A minibinder against a bacterial cupin

The starting design, a 91-residue minibinder, laid one strand alongside a strand of its target, a cupin from the Terrabacteria group, and rested two helices on a largely hydrophobic sheet. All structures and changes in binding described here were computed, and none was checked by measurement.

Target: MPPRRPHPGIETRRVDGQGMTLVEYRFDPAARFPVHHHPEEQVSVVTGGSVVFHVDGREVELQAGQMVRVAPHVPHGATAGPAGATMLNVLAPRRRGDVVYD

Starting design: MKITIEIYEDENGDKYAIITSDKGTFEMRFLDDSFVIKLGKFSGENNDEKALAALQLVMEVLREENGSDFTEEDVKELVELFMKLLKARKK

Predicted starting complex, target first:
Amino acid sequence: MPPRRPHPGIETRRVDGQGMTLVEYRFDPAARFPVHHHPEEQVSVVTGGSVVFHVDGREVELQAGQMVRVAPHVPHGATAGPAGATMLNVLAPRRRGDVVYD
Amino acid sequence: MKITIEIYEDENGDKYAIITSDKGTFEMRFLDDSFVIKLGKFSGENNDEKALAALQLVMEVLREENGSDFTEEDVKELVELFMKLLKARKK
């Protein structure tokens, strides 16, 4: 499956299951995913580097091994730290549309 | 999977949970509609295995506590999807 580039400095790889979606993210240093929302419940785990999440009106820094759960429809965004980042997202139900930017 | 959940208060009166299983132990801190896990030790020989174990555990906790959209079938399917992801990297 070829990678996608939804934003400058961000590559993703997506795998859909029967009821869920798995997405791998690679962020260049300081790359930003703008604040957006979607109907799917999300759990994100940082697997390398660091990410600052904007979620529930707060900014939370996550290092490798740390996670955030984002409720359905909650606005969230992410900015990679100075060394870049890698991250995995799981989403339920399986993603069927594009995200909605705020 | 057997999961133990213990609720504590810190010195500021803020509640947090310690969650323990055979796949790992982690500390959960609550936000309004979301939560963050800052401390965790997960089983695995490498970062990919640890991430998988972490996701499995958190998905199971969500299914047990909050009426999550993640199903038992989704938790079982996660391993298969993760393997498909790994194959996609190696091309």

Binder Phe35 and Ile37 made backbone hydrogen bonds with target Arg69 and Met67. The first helix covered target Val43, Val45, Met67 and Val90, the following loop reached target Glu41, and the second helix lay across target Val15, Met20 and Leu22.

The first variant, F42H, changed a binder loop residue that rested on target Met67. It was predicted to impair binding. His42 only grazed target Gly65, suggesting that the smaller, more polar ring was a poor partner for methionine.

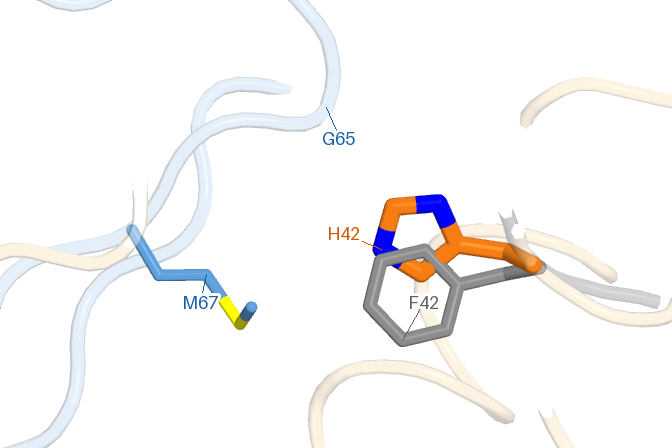
F42H is shown near target Gly65 and Met67, with the old side chain gray, the new one orange and target residues blue. Here and below, any dashes link polar atoms that lie close in one sampled model; the text follows the consensus of the predictions, so the two can differ.

Next came D32H, V36L, D74F and A88Y. Asp32 had formed a salt bridge with target Arg58, Val36 touched target Val60, Asp74 lay against target Gly19 and Met20, and Ala88 brushed target Met1 and Arg13. The predicted effect was strongly negative. No reliable pose emerged, so no single mutation could be blamed.

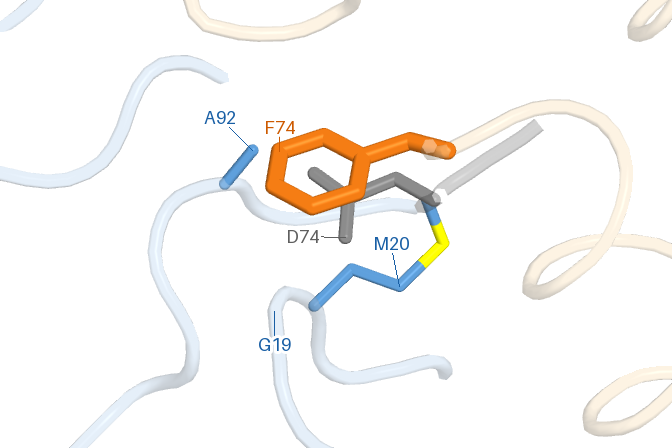
D74F is shown with target Gly19, Met20 and Ala92.

D33Y, L55M and S68N replaced an aspartate whose backbone bonded to target Asp56 and Arg69, a leucine seated on target Val43, Val45 and Val90, and a serine bonded to target Glu41. The combination was computed to be highly unfavorable. The binder could not be placed with confidence, leaving the cause open.

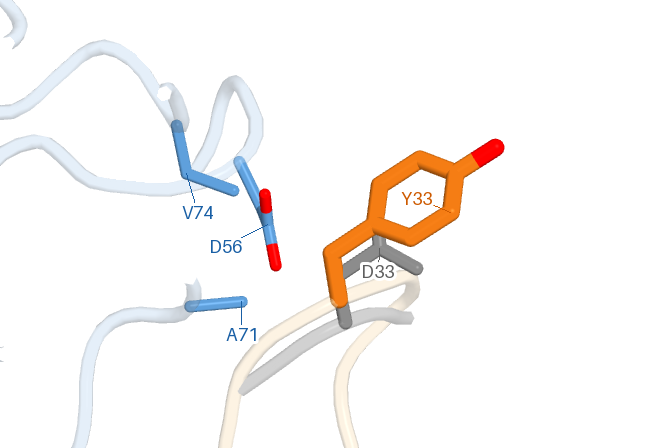
D33Y is shown with target Asp56, Ala71 and Val74.

D74Y alone altered the second-helix residue beside target Gly19 and Met20. It was predicted to destabilize the complex. Tyr74 touched target Met20 and Ala92, and binder Glu77 gained contacts too, so the interactions did not explain the loss.

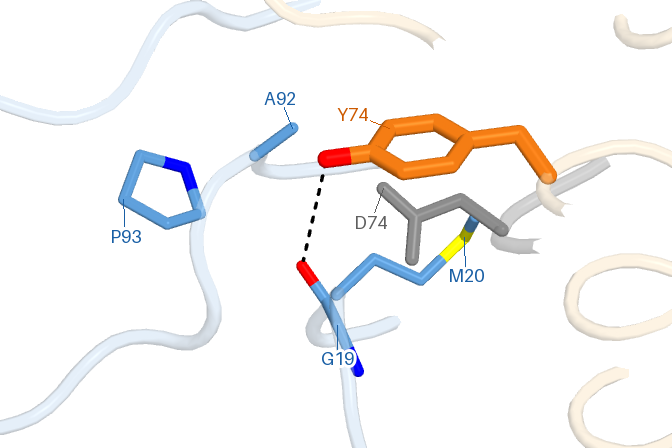
D74Y is shown with target Gly19, Met20, Ala92 and Pro93.

L55R, E77S and L85E changed the leucine on the target's valine cluster, a glutamate against target Gly17 and Gln18, and a leucine on target Val15, Leu22 and Glu24. They were predicted to impair binding severely, and gave no dependable pose. Burying charges, one beside target Glu24, was a plausible cause.

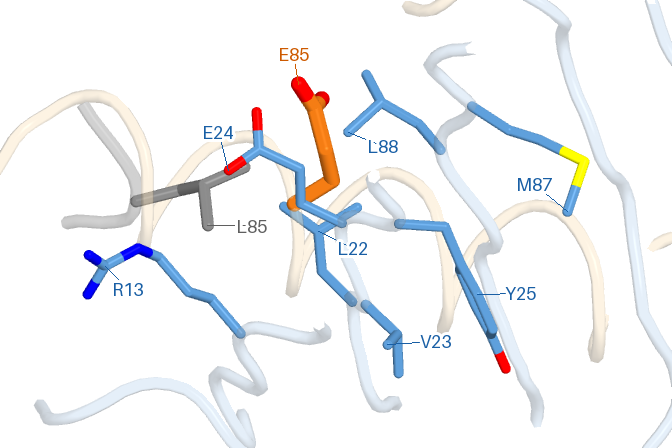
L85E, with the variant laid onto the earlier design's pose, is shown near target Arg13, Leu22, Glu24 and Leu88.

In L55K, M59L and K84N, the same Leu55 was changed along with Met59, which skimmed target Met20 and Val90, and Lys84, which leaned on target Val15. The predicted effect was strongly negative. Placement was again uncertain, though a lysine among valines seemed the likeliest liability.

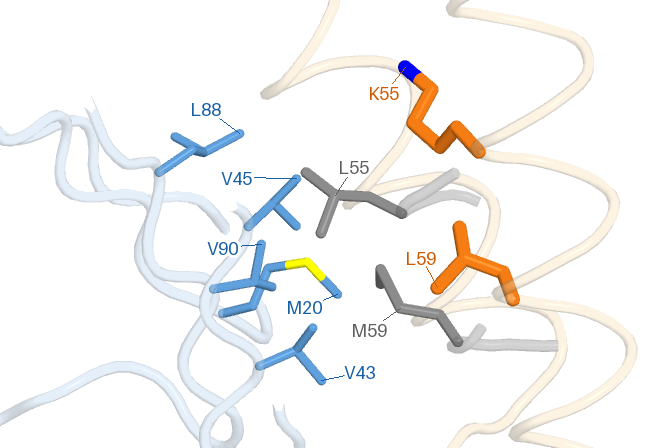
L55K and M59L are shown with target Met20, Val43, Val45, Leu88 and Val90.

Another variant combined V36L and A88Y, at the sites near target Val60 and Met1, with F70L and R89L. Phe70 had contacted target Glu41, Val90, Leu91 and Ala92, and Arg89 had paired with target Glu24. The set was computed to be unfavorable. Leu36 shifted to target Leu62 and Tyr88 bonded to the target's N-terminal backbone, but Leu70 kept only Ala92 and the salt bridge disappeared. Those losses probably outweighed the gains.

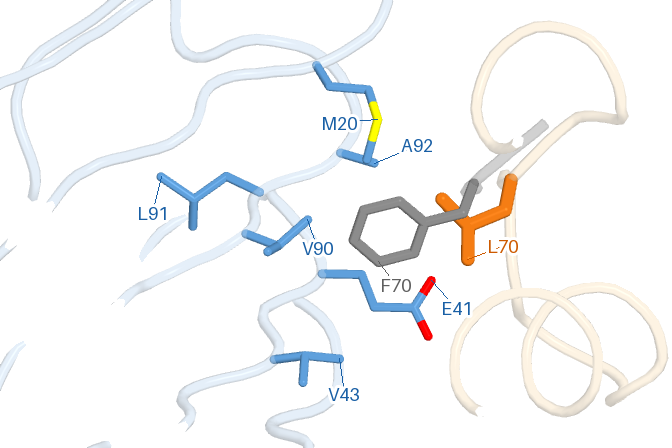
F70L is shown with target Met20, Glu41, Val43, Val90, Leu91 and Ala92.

F35V, I37V, N66V and D69L changed the two strand residues paired with target Arg69 and Met67, an asparagine without steady contact, and an aspartate close to target Glu41, Ala92 and Pro93. The variant was predicted to improve binding and replaced the start as the working design. Both strand valines kept their backbone bonds, while Leu69 retained its own to Glu41 and packed against target Glu41, Pro72 and Ala92. Relief of repulsion between two carboxylates may have contributed, although D69L was never isolated.

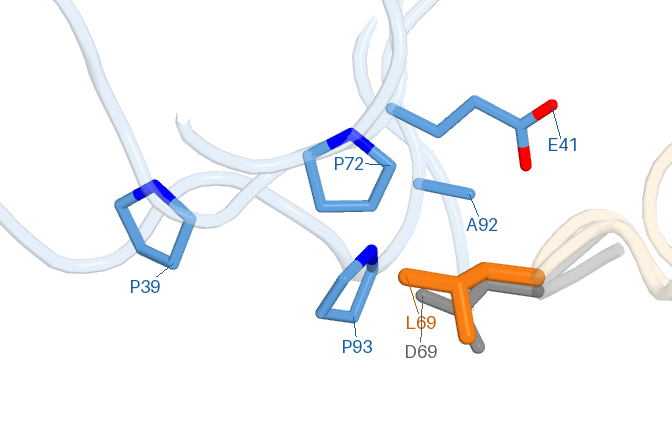
D69L is shown with target Pro39, Glu41, Pro72, Ala92 and Pro93.

V58F, V61A and G67D followed. Of the old residues, only first-helix Val58 steadily touched the target, at Met67. The predicted effect was positive, and all three were kept. Phe58 spanned target Val43, Met67 and Arg69, and the backbone pairing with Arg69 passed from binder Val35 to Val36. The ring probably filled space that valine had left open.

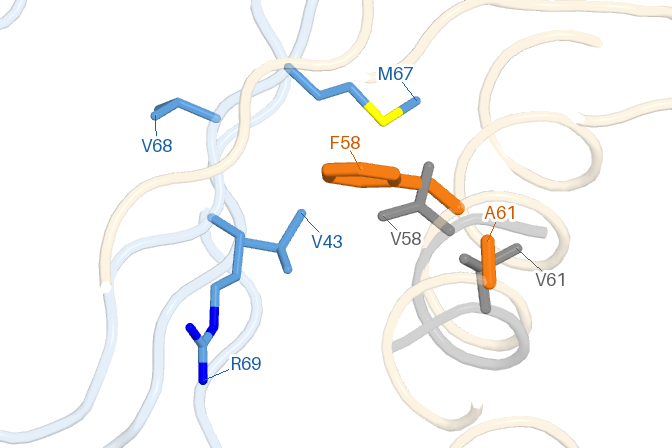
V58F and V61A are shown with target Val43, Met67, Val68 and Arg69.

S34N changed a loop serine that bonded to target Arg69 and Ala71 through its backbone. It was predicted to stabilize the complex and was carried forward. Asn34 preserved those bonds, added one to target Asp56 and packed against target Ala71 and Val74. Its longer reach likely helped, though the Asp56 bond came and went in later models.

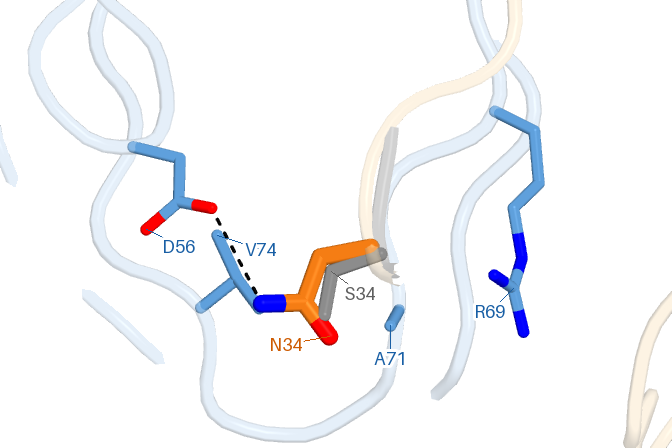
S34N is shown with target Asp56, Arg69, Ala71 and Val74.

V35I, F42L and F58V replaced a valine on target Val55, a phenylalanine then lacking steady contact, and the ring across target Val43, Met67 and Arg69. This was computed to be highly unfavorable. Val58 reached only Met67, Ile35 paired with Arg69, and binder Asn34 lost its backbone bonds. Both thinner packing and a shifted strand could have mattered.

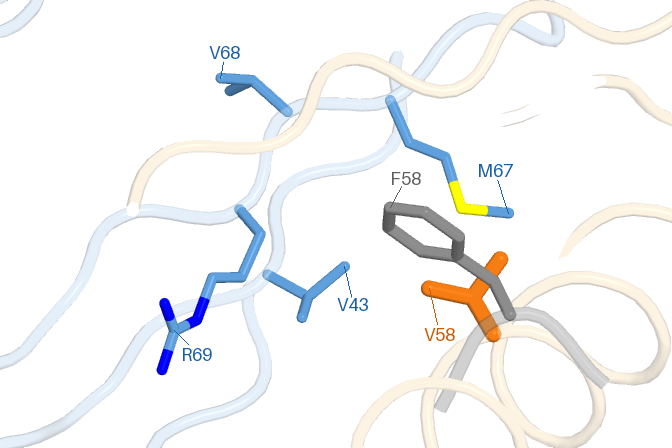
F58V is shown with target Val43, Met67, Val68 and Arg69.

Y16K and F82M changed a strand tyrosine with no steady target contact and a second-helix phenylalanine on target Leu88. The pair was predicted to improve binding and entered the working design. Met82 still touched Leu88, Lys16 made no lasting contact, and binder Met59 settled against target Met20. A flexible methionine may have eased helix packing, but the contacts offered little explanation.

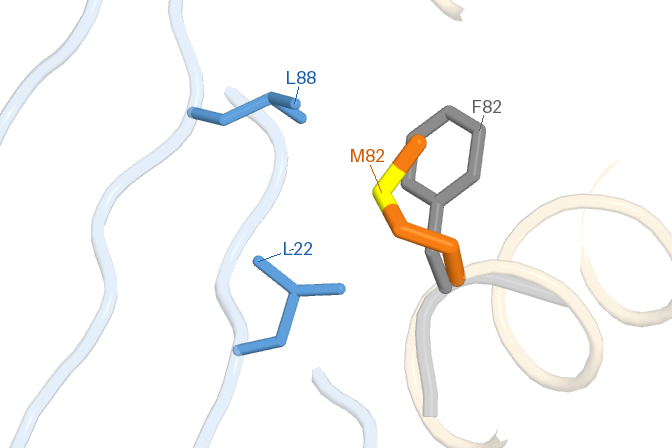
F82M is shown with target Leu22 and Leu88.

F42L was then paired with A54S. By now Phe42 lay against target Val45, Ala64 and Gly65, with a backbone bond to Ala64, while Ala54 just reached target Met67. The predicted effect was negative. Ser54 sat much as alanine had, but Leu42 lost its hold on the target, the more likely cause.

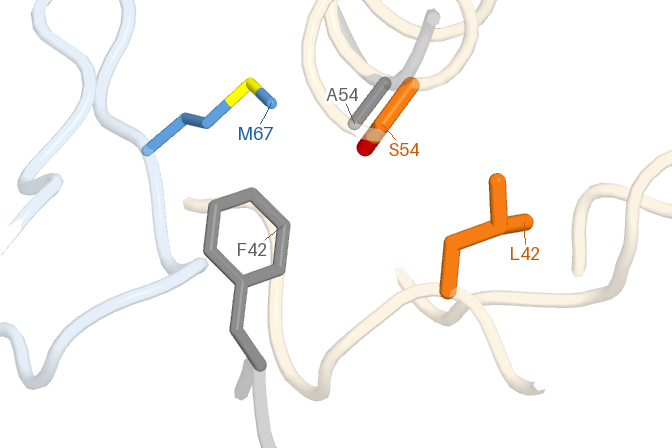
F42L and A54S are shown near target Met67, with the old binder laid onto the new pose.

N47V replaced a first-helix asparagine bonded to the backbone of target Thr47. It was computed to be roughly neutral and was not kept. Val47 packed against Thr47, apparently trading a hydrogen bond for a contact of similar worth.

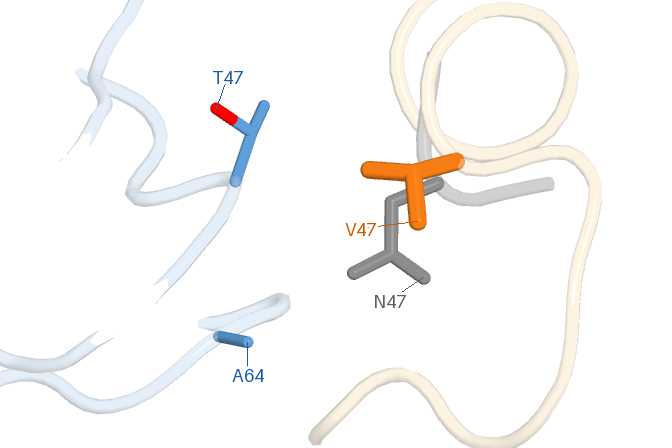
N47V is shown with target Thr47 and Ala64.

V37T, F42L, A51Q and S68A altered a valine on target Val60, the ring beside target Ala64, an alanine grazing target Val45, Thr47 and Leu88, and the serine bonded to target Glu41. They were predicted to destabilize the complex. Thr37 gained bonds to target Gln66 and Met67, and Gln51 touched Thr47, but Leu42 disengaged and Ala68 lacked the hydroxyl for Glu41, which presumably cost more.

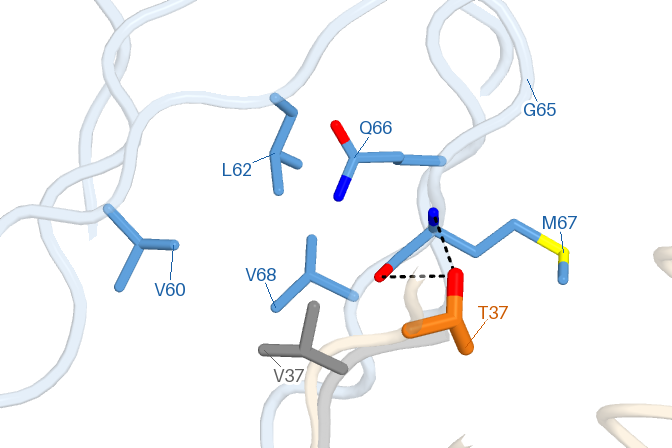
V37T is shown with target Val60, Leu62, Gln66 and Met67.

K84E and K91Q changed one lysine that touched target Val15 and bonded to the backbone of target Asp16, and another that brushed target Met1. Predicted binding was essentially unchanged, and neither was retained. Glu84 kept Val15 but lost the bond, while Gln91 paired backbones with Met1, perhaps in compensation.

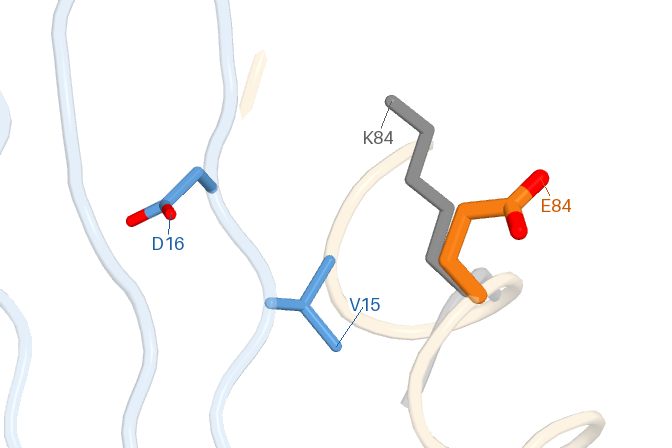
K84E is shown with target Val15 and Asp16.

The best design overall carried Y16K, S34N, F35V, I37V, V58F, V61A, N66V, G67D, D69L and F82M. It was predicted to bind far better than the start, with a confidently modelled interface.

Final design: MKITIEIYEDENGDKKAIITSDKGTFEMRFLDDNVVVKLGKFSGENNDEKALAALQLFMEALREEVDSLFTEEDVKELVELMMKLLKARKK

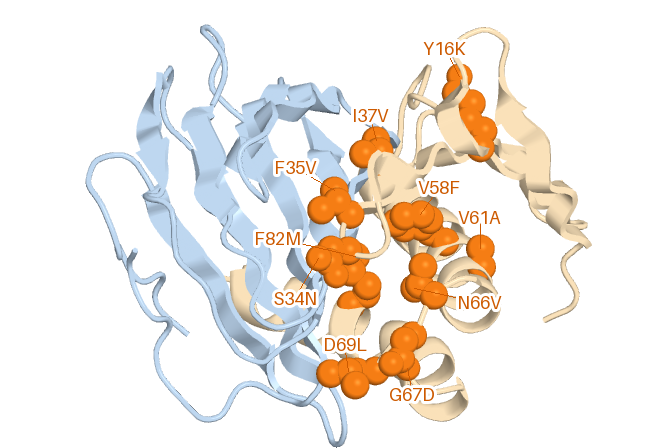
The whole final complex is shown with the target pale blue, the binder pale orange and side chains that differ from the start as orange spheres.

Taken together, the predictions favored backbone pairing along target Met67, Arg69 and Ala71, with asparagine at binder position 34 and, as part of a group, valines at 35 and 37. Over the target's sheet they favored hydrophobic binder residues: Leu55, Phe58 and Phe70 centrally, Phe42 at the edge, and Leu81, Met82 and Leu85 along the second helix. Near target Glu41, the preferred design offered a hydrogen-bonding Ser68 and an uncharged Leu69, while binder Asp32 and Arg89 formed salt bridges with target Arg58 and Glu24. Binder positions 47, 84 and 91 appeared tolerant.

The predictions argued against histidine or leucine at binder position 42 and an aromatic residue at 74. They also disfavored charges at 55 or 85, smaller side chains at 58 or 70, and replacing Ser68, although those cautions rested only on variants with several mutations.